The starting design is a 90-residue helical minibinder that sits against carboxypeptidase D from Malacalcyonacea, mainly through its fourth and fifth helices.

The target sequence, which may be a single domain of the protein: MFENMSVNDLKTYLRERGVSVNGYLKPALIEIANAVAKMMLPIVIEFEKGNNNQDIHSFIIHDMEISDPFSASHNLVNNFVDSPPFGLYDIFNYLIFHSCDYDKQGLAAYKAFDEYRLFQDGYVESLLMETMSKEGVHLYMGKVKPAMKEKTDEGKLFYDCWFMLEGKGANRGSVLKARCRCKGGRDGGCKHIAALMYSLEDLLNMRDNDSPTNVPCIWTKKPTTDSRPCDVKDLEIGKCEQLLKKT

The starting binder: SSLYELVRDFMREKLPPEAANDPEVIAEVRKYSDRLDELKERAKTSPVARHEMINIGNHFILFLAGVISKHLSKRTVLEFIQEVADYLLS

Predicted starting complex, target first:
């Protein structure tokens, strides 16, 4: 039920779906949120809010210049039919390369498990994909809750994260690059990026294991073991995955 | 009571026989396990050996994840690689 959400959380829910929230008190926000949930409005692609007062940033991948996903406009969609295979090997290989968050024991197995728990506990809020056919890569972007606090250092509910997978050849599904707006994510090795990768792996595992019905390959927020009473609206949101497929 | 026996017993219990008995996989498991058991002993008194044990241990964990994730659930894979890590740090 949206009644248990704070005003700020209600506003965030609505803004992410492209709905104006100015001038509404909490009772009105709840009514609007219920209507938005019934309409199954998707999360608007809003990573292009580049308050990026600097110039365009870019990366060189396969000898091509690819614009920084945080700075560029994208055609991100909630449809993963064309995603390359992506499995635990790809995630672990990435974790070994980016295990910059060392401790004296340093074994990646413990880091991998902690990051997997972040995914299991529902910290990933959204996951979207764009196939960049000319560049031969697939871009994934999403929003991930801060691990040890309710808000980012900038007062937002989520960190924006992205990663790119190899789209061609023998190395399809290998991680090429990743970033997160958190402090550790500028080097591409933070737990928020890892949790987002687990979200993709989980979705693709379901895609690749002979679904009993013709279920579209659409990501939905994983039900959590959160302690608040179960809300029927959460179930209805999950059931409307087919409508998101139209885009 | 060795790392090889830990991994071998897990593979025999959880994997299909053709995967559990793949000679190339068994050879790699033996090679990693023997080296890591040697390093584990030296790591008790040598920081250099401990660093090397962690480095080689992470490569072994990646290898194991690659082999067993083809057959087993994500949770089972993560639980087992943690058991290997626990062995190395015991």
């Amino acid at each position: 039920m949206f009644e248990n959400m704070s005003v700020n959380d209600l506003k965030t829910y609505l803004r992410e779906r492209g709905v104006s929230v100015n001038g509404y008190l909490k009772p009105a926000l709840i009514e609007i949120a219920n209507a938005v949930a019934k309409m199954m409005l998707p999360i608007v692609i809003e990573f292009e809010k580049g308050n990026n007062n600097q110039d365009i940033h870019s990366f060189i991948i396969h000898d091509m210049e690819i614009s920084d996903p945080f700075s560029a406009s994208h055609n991100l969609v909630n449809n993963f039919v064309d995603s390359p295979p992506f499995g635990l090997y790809d995630i672990f290989n990435y974790l070994i390369f980016h295990s910059c968050d060392y401790d004296k024991q340093g074994l990646a197995a413990y880091k991998a498990f902690d990051e997997y728990r972040l995914f299991q506990d529902g910290y990933v809020e959204s996951l979207l994909m764009e196939t960049m056919s000319k560049e031969g890569v697939h871009l994934y972007m999403g929003k991930v809750k801060p691990a040890m606090k309710e808000k980012t250092d900038e007062g937002k509910l989520f960190y924006d994260c992205w990663f790119m997978l190899e789209g061609k050849g023998a190395n399809r599904g290998s991680v090429l690059k990743a970033r997160c707006r958190c402090k550790g994510g500028r080097d591409g090795g933070c737990k928020h990026i890892a949790a987002l990768m687990y979200s993709l792996e989980d979705l693709l595992n379901m895609r690749d294991n002979d679904s009993p019905t013709n279920v579209p390959c659409i990501w939905t927020k994983k039900p959590t073991t959160d302690s608040r009473p179960c809300d029927v609206k959460d179930l209805e949101i999950g059931k409307c995955e087919q409508l998101l497929k139209k885009t | 009571s060795s790392l090889y026996e830990l991994v071998r017993d897990f593979m025999r219990e959880k994997l299909p026989p053709e995967a559990a008995n793949d000679p190339e996989v068994i050879a790699e498991v033996r090679k990693y396990s023997d080296r890591l058991d040697e390093l584990k002993e030296r790591a008790k008194t040598s920081p250099v050996a401990r660093h090397e044990m962690i480095n080689i241990g992470n490569h072994f964990i990646l290898f194991l994840a690659g082999v067993i994730s083809k057959h087993l659930s994500k949770r089972t894979v993560l639980e087992f690689i943690q058991e290997v890590a626990d062995y190395l740090l015991s």

Nothing here is measured by experiment; structures and binding effects alike are computational predictions.

On the binder's fourth helix, Leu62 and Ala65 lie against target Phe92, while binder Asn58 hydrogen-bonds to the backbone of target Gly106 and Ala108. From the fifth helix, Leu78 and Ile81 also meet target Phe92, and binder Ala85 and Leu89 cover target Leu107 and Tyr110.

Say we change glutamate 52 to isoleucine, at a spot on the binder's fourth helix with no steady target contact. Is the prediction a gain, a loss, or no real change in binding?

Result: A large gain. Ile52 rests against target Glu31, Ile32 and Ala35, and binder Lys31 and Tyr32 now reach target Met39. A branched hydrocarbon probably suits this partly nonpolar patch better than a negative charge near target Glu31. This variant becomes the current lead.

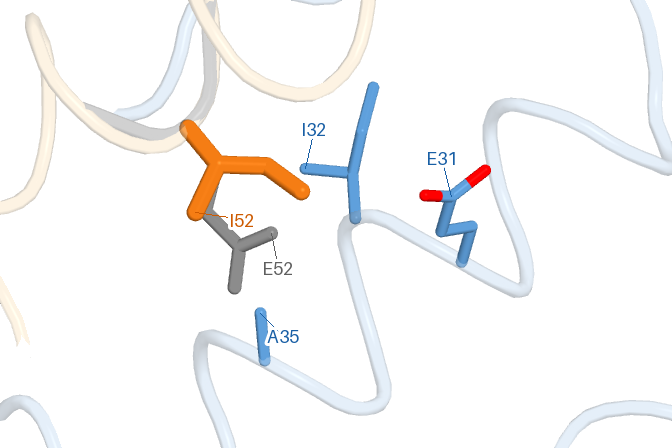
Glutamate 52 to isoleucine, with the old side chain gray, the new one orange, and target Glu31, Ile32 and Ala35 blue. Here and below, any dashes link polar atoms that lie close in one sampled model; the discussion ignores those that don't recur across predictions.

Binder Leu89 touches target Leu107 and Tyr110. Does changing leucine 89 to glutamate reduce predicted affinity?

Result: No, computed affinity seems steady, and the current lead stays. Glu89 meets the same residues, perhaps through the nonpolar stem of its side chain.

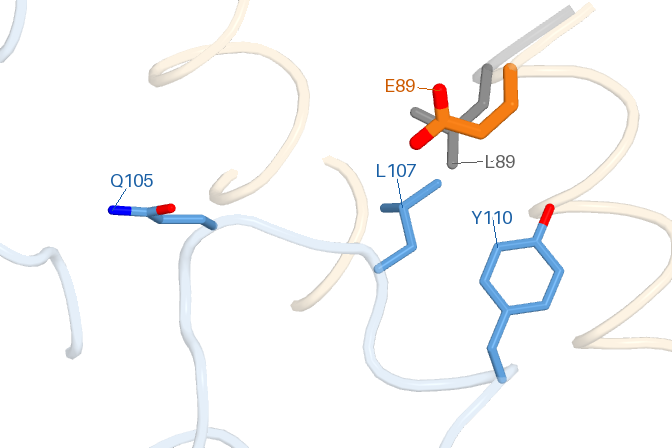
Leucine 89 to glutamate, beside target Gln105, Leu107 and Tyr110.

Binder Val48 and Ile52 both contact target Glu31 and Ile32, with Ile52 also reaching Ala35. Can you tell whether valine 48 to glutamine, together with isoleucine 52 to methionine, damages the interface?

Result: Yes, predicted binding suffers badly, and the pair is dropped. Neither new residue holds a steady contact. Compact, branched side chains may fit here better than long, flexible ones, though we cannot divide the blame.

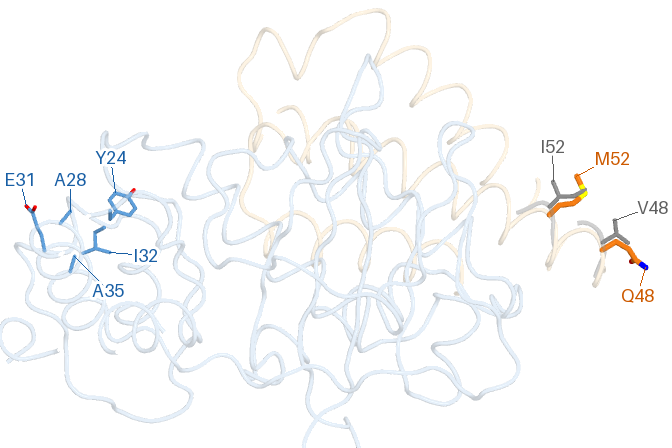
Valine 48 to glutamine and isoleucine 52 to methionine, near target Glu31, Ile32 and Ala35.

Ile56, on the binder's fourth helix, leans on target Met39. Say we change isoleucine 56 to arginine. Gain, loss, or no real change?

Result: A large predicted loss, so isoleucine stays. Arg56 finds no lasting partner, the binder shifts, and its Lys31 and Tyr32 also let go of target Met39. A long, charged side chain probably disrupts the nonpolar packing around that methionine.

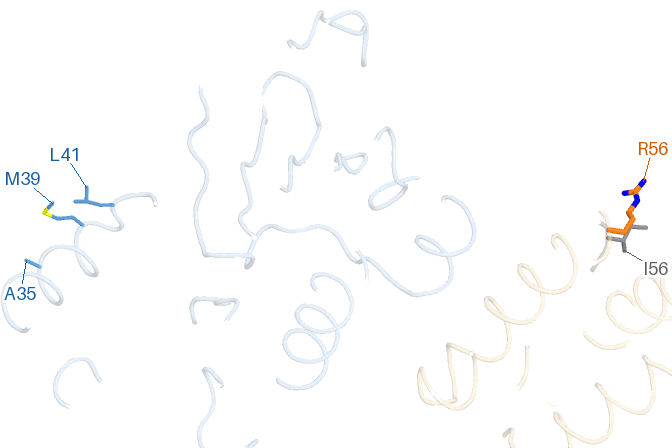
Isoleucine 56 to arginine, with target Ala35, Met39 and Leu41.

On the binder's third helix, Lys31 touches target Met39 and hydrogen-bonds to its backbone; binder Ala85 meets target Leu107 and Tyr110. Do lysine 31 to tryptophan and alanine 85 to methionine together reduce modelled affinity?

Result: Yes, it seems to fall sharply, and neither is kept. Trp31 retains the contact without the hydrogen bond, and Met85 adds target Ala109. The binder moves, separating its Val48 from target Ile32 and its Ile81 from target Ala109. Added bulk at either site could be responsible.

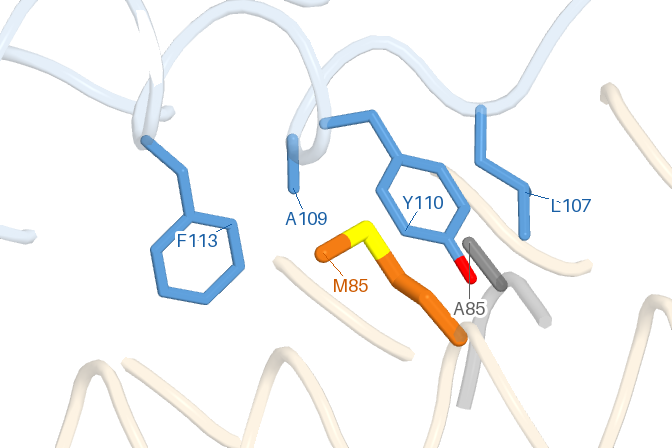
Alanine 85 to methionine, among target Leu107, Ala109, Tyr110 and Phe113.

Binder Arg35, also on the third helix, touches target Met39 and lies near the similarly charged Lys38. Would you say that arginine 35 to glutamate damages the interface?

Result: No, it is predicted to benefit binding. Glu35 keeps the methionine contact and forms a salt bridge with target Lys38, although binder Lys74 loses its packing against target Glu201. Relief of charge repulsion is a likely reason for the gain. The current lead now carries Ile52 and Glu35.

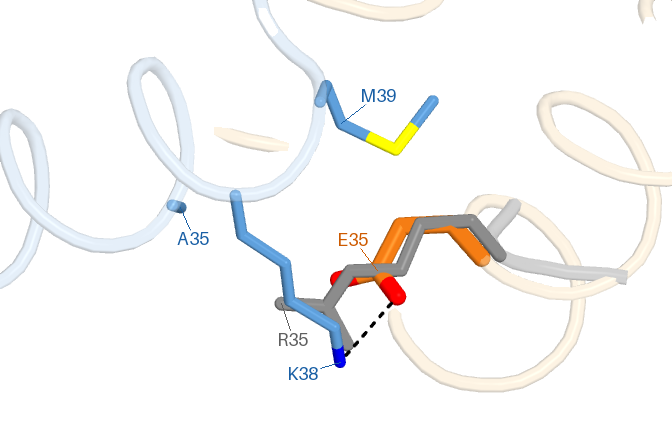
Arginine 35 to glutamate, beside target Ala35, Lys38 and Met39.

Lys74, on the binder's fifth helix, contacts target Leu88 and Tyr116 and forms salt bridges with Glu201 and Asp202. Suppose we change lysine 74 to threonine. Gain, loss, or neither?

Result: No real change is predicted, so the current lead stands. Thr74 hydrogen-bonds to target Glu201. Binder Ala65 and Leu78 pick up target Leu88, and binder Ile61 reaches target Phe92, while Leu78 leaves target Ala112. The new contacts may offset the lost salt bridges.

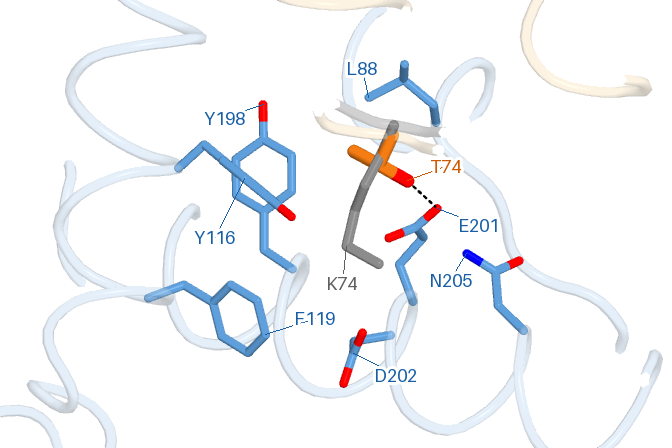
Lysine 74 to threonine, with target Leu88, Tyr116, Glu201 and Asp202.

On the binder's fourth helix, His51 touches target Ile32 and hydrogen-bonds to Tyr24 and the Ser20 backbone; binder Gly66 only grazes target Tyr89. Do histidine 51 to asparagine and glycine 66 to leucine reduce predicted affinity?

Result: Yes, it seems to decrease, and both are set aside. Asn51 keeps only target Tyr24, while Leu66 settles against target Tyr89. Lost contact at 51 or crowding at 66 might explain this, but the pair cannot tell us which.

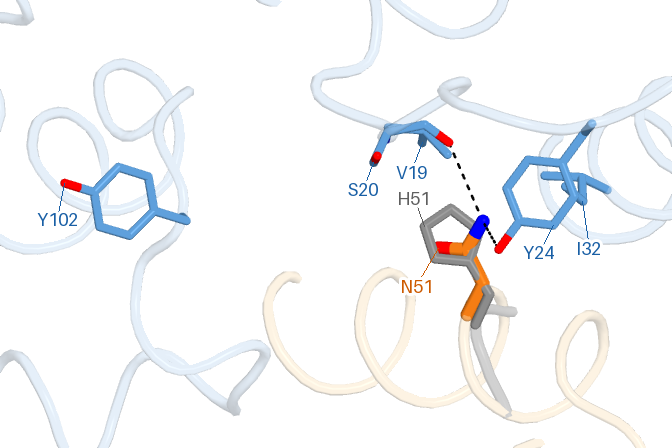
Histidine 51 to asparagine, near target Ser20, Tyr24 and Ile32.

Binder Arg75, on the fifth helix, just brushes target Phe113 and Tyr116. Can you tell whether arginine 75 to lysine harms the interface?

Result: Modelled binding likely holds, and the current lead is unchanged. Lys75 skims target Tyr116. Keeping the charge at a peripheral position probably disturbs little.

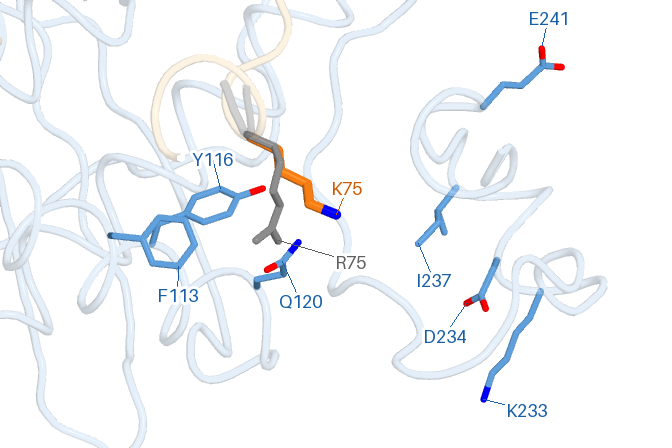
Arginine 75 to lysine, with target Phe113, Tyr116 and Gln120.

Binder Ala65 rests on target Phe92, while binder Arg75 lies at the fringe of target Phe113 and Tyr116. Say we combine alanine 65 to leucine with arginine 75 to asparagine. Gain, loss, or no real change?

Result: No real change in computed binding, and neither is adopted. Leu65 still meets target Phe92, and Asn75 stays marginal. Nearby changes may cancel: binder Ile61 gains that phenylalanine as Ile81 loses it, and binder Ser69 leaves target Leu88.

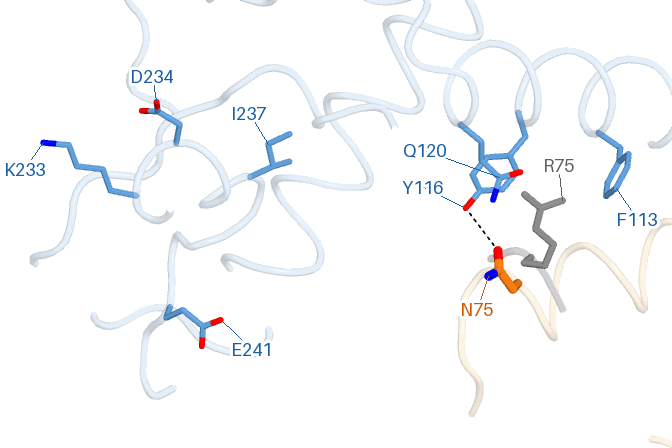
Arginine 75 to asparagine, with target Phe113, Tyr116 and Gln120.

Binder Val48 contacts target Glu31 and Ile32; binder Asn58 lies against target Ile96 and Leu107 while bonding to the nearby backbone. Do valine 48 to alanine and asparagine 58 to leucine reduce expected affinity?

Result: Yes, it seems to drop, so both are discarded. Ala48 scarcely reaches the target. Leu58 touches target Ile96, Tyr102 and Leu107, but its side chain cannot hydrogen-bond to Gly106 or Ala108. Binder Lys31 and His51 lose hydrogen bonds too. Either thinner packing or missing polar contacts could account for the decline.

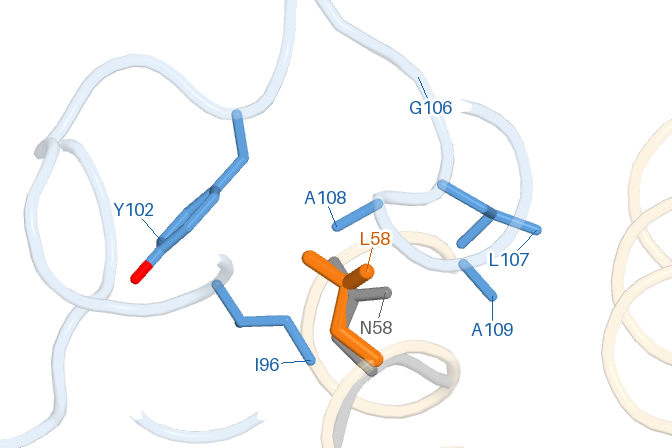
Asparagine 58 to leucine, among target Ile96, Tyr102, Gly106, Leu107 and Ala108.

Binder Ala65 touches target Phe92, and binder Lys74 pairs with target Glu201 and Asp202. Would alanine 65 to valine, together with lysine 74 to threonine, damage the interface?

Result: No, binding is predicted to benefit, and both replacements join the current lead. Val65 spans target Leu88, Tyr89 and Phe92, while Thr74 hydrogen-bonds to target Glu201. Since threonine alone makes little difference, valine appears to tip the balance, probably by filling this hydrophobic patch, though it may need the threonine alongside it.

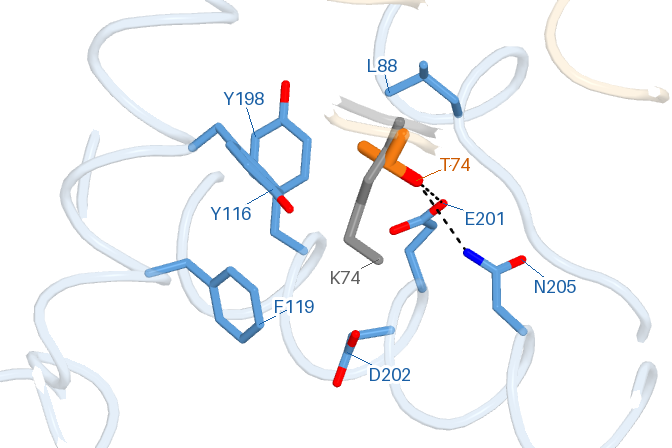
Lysine 74 to threonine in the paired variant, beside target Leu88, Tyr116, Glu201 and Asp202.

Binder His51 hydrogen-bonds to target Ser20 and Tyr24, and binder Leu89 covers target Leu107 and Tyr110. Say we change histidine 51 to isoleucine and leucine 89 to tyrosine. Gain, loss, or neither?

Result: No real change is predicted, and the current lead stays. Ile51 meets target Tyr24 and Tyr102, and the new tyrosine meets target Gly106 and Tyr110, while binder Ile54 and Asn58 lose target Leu107. Fresh nonpolar contact may compensate, and the histidine's hydrogen bonds appear dispensable here.

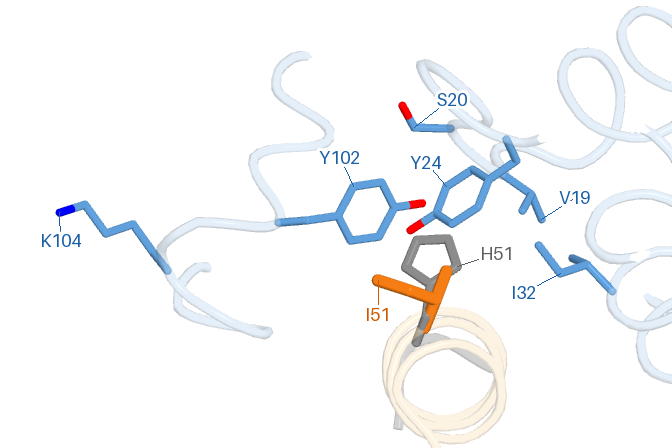
Histidine 51 to isoleucine, near target Ser20, Tyr24, Ile32 and Tyr102.

Binder Glu35 forms a salt bridge with target Lys38, and binder Leu89 contacts target Leu107 and Tyr110. Do glutamate 35 to histidine and leucine 89 to phenylalanine reduce computed affinity?

Result: No, it seems steady, and neither is carried forward. Phe89 keeps the same partners, and His35 touches target Lys38 and Met39 without the salt bridge. This suggests that removing arginine from position 35 matters more than supplying a negative charge.

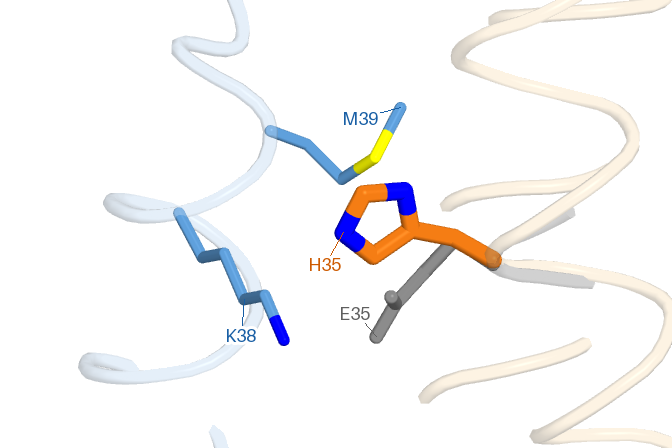
Glutamate 35 to histidine, beside target Lys38 and Met39.

Asn55, on the binder's fourth helix, touches target Val19, and binder Ala85 sits against target Leu107 and Tyr110. Can you tell whether asparagine 55 to valine plus alanine 85 to valine damages the interface?

Result: Predicted binding likely holds, and the current lead remains. Val55 keeps its neighbour, and Val85 trades target Tyr110 for Ala109, while binder His51 and His59 lose hydrogen bonds. The contacts do not explain why those losses cost so little.

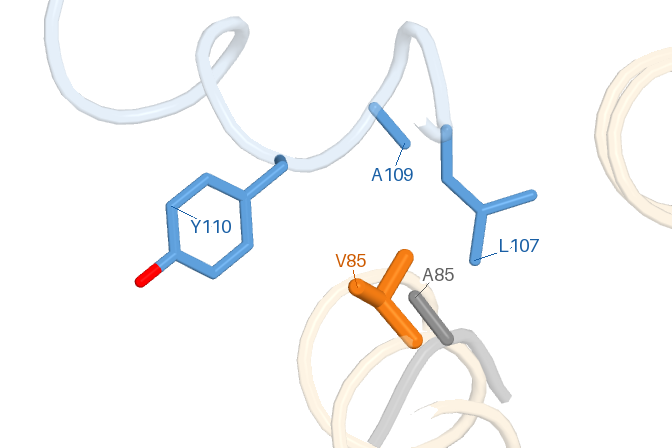
Alanine 85 to valine, with target Leu107, Ala109 and Tyr110.

Binder Lys31 lies against target Met39 and bonds to its backbone. Suppose we change lysine 31 to glutamate. Gain, loss, or no real change?

Result: No real change in modelled binding, so lysine stays. The new glutamate only grazes target Lys38 and Met39, which suggests that the lysine's hydrogen bond contributes little overall.

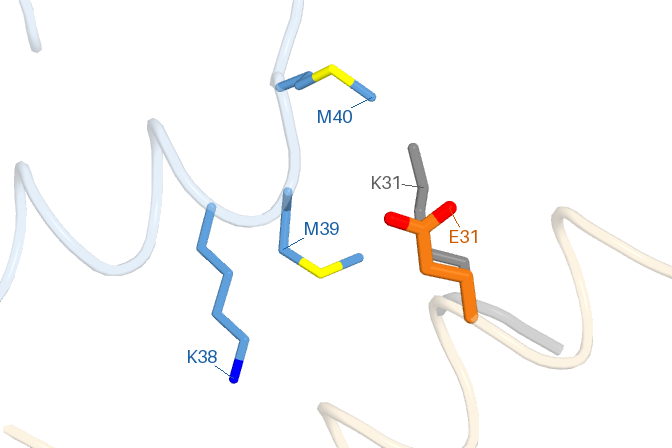
Lysine 31 to glutamate, near target Lys38, Met39 and Met40.

Binder Asn55 contacts target Val19, and binder Leu62 nestles among target Tyr89, Phe92, Asn93 and Phe97. Do asparagine 55 to glycine and leucine 62 to valine reduce predicted affinity?

Result: No, it seems steady, and the current lead is retained. Gly55 has no consistent contact, while Val62 keeps the leucine's partners and adds target Ile96. A smaller hydrophobic residue apparently still serves this aromatic patch.

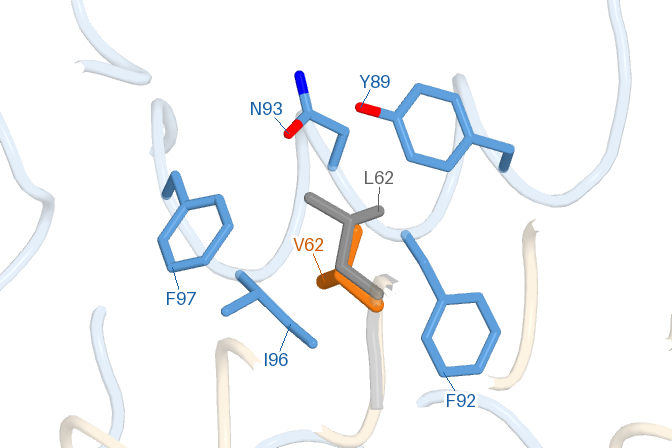
Leucine 62 to valine, among target Tyr89, Phe92, Asn93, Ile96 and Phe97.

Glu38, on the binder's third helix, forms a salt bridge with target Lys38. Would you expect glutamate 38 to leucine to damage the interface?

Result: No, computed binding likely holds, and the replacement is not kept. Leu38 makes no stable contact. The lost bridge may be worth little because water competes for such charges, or because binder Glu35 can pair with the same lysine.

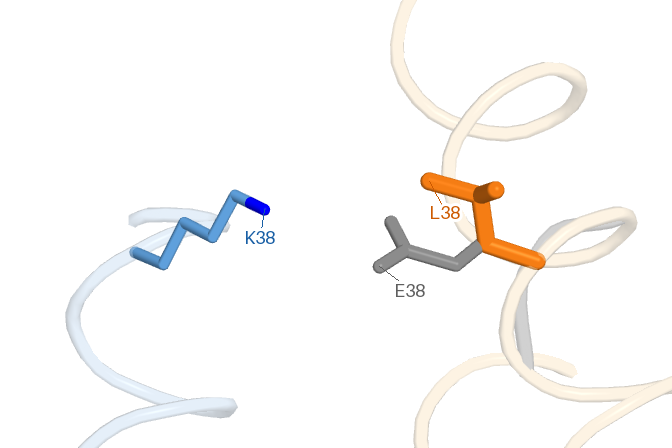
Glutamate 38 to leucine, beside target Lys38.

The best design overall combines arginine 35 to glutamate, glutamate 52 to isoleucine, alanine 65 to valine and lysine 74 to threonine. It is predicted to bind far better than the start, with a confidently modelled interface.

Its sequence: SSLYELVRDFMREKLPPEAANDPEVIAEVRKYSDELDELKERAKTSPVARHIMINIGNHFILFLVGVISKHLSTRTVLEFIQEVADYLLS

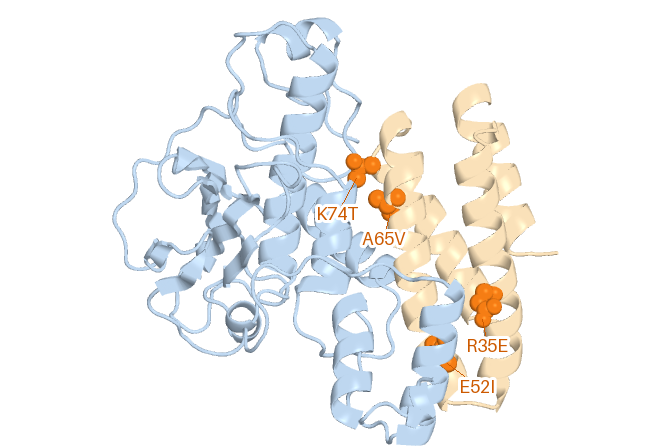
The whole final complex, with the target pale blue, the binder pale orange, and side chains that differ from the start as orange spheres.

So what does this target want from a binder? The predictions favor branched hydrophobic side chains at binder positions 48, 52 and 56, facing target Ile32, Ala35 and Met39, with the clearest evidence for isoleucine at 52 and 56. They also favor nonpolar cover over target Leu88, Tyr89 and Phe92: leucine or valine at binder position 62, and valine at 65 paired with threonine at 74. Binder Leu78 and Ile81 share that surface, though no variant tests them. Binder Asn58 seems worth keeping for its bonds to the target backbone, while position 89 accepts varied chemistry.

The predictions argue against arginine at binder position 35, beside target Lys38, and against glutamate at 52 or arginine at 56. They also disfavor several binder pairs whose members are not tested separately: Gln48 with Met52, Trp31 with Met85, Asn51 with Leu66, and Ala48 with Leu58. Individual salt bridges appear replaceable, so the modelled preference is for well-fitted hydrophobic contact without like charges facing each other.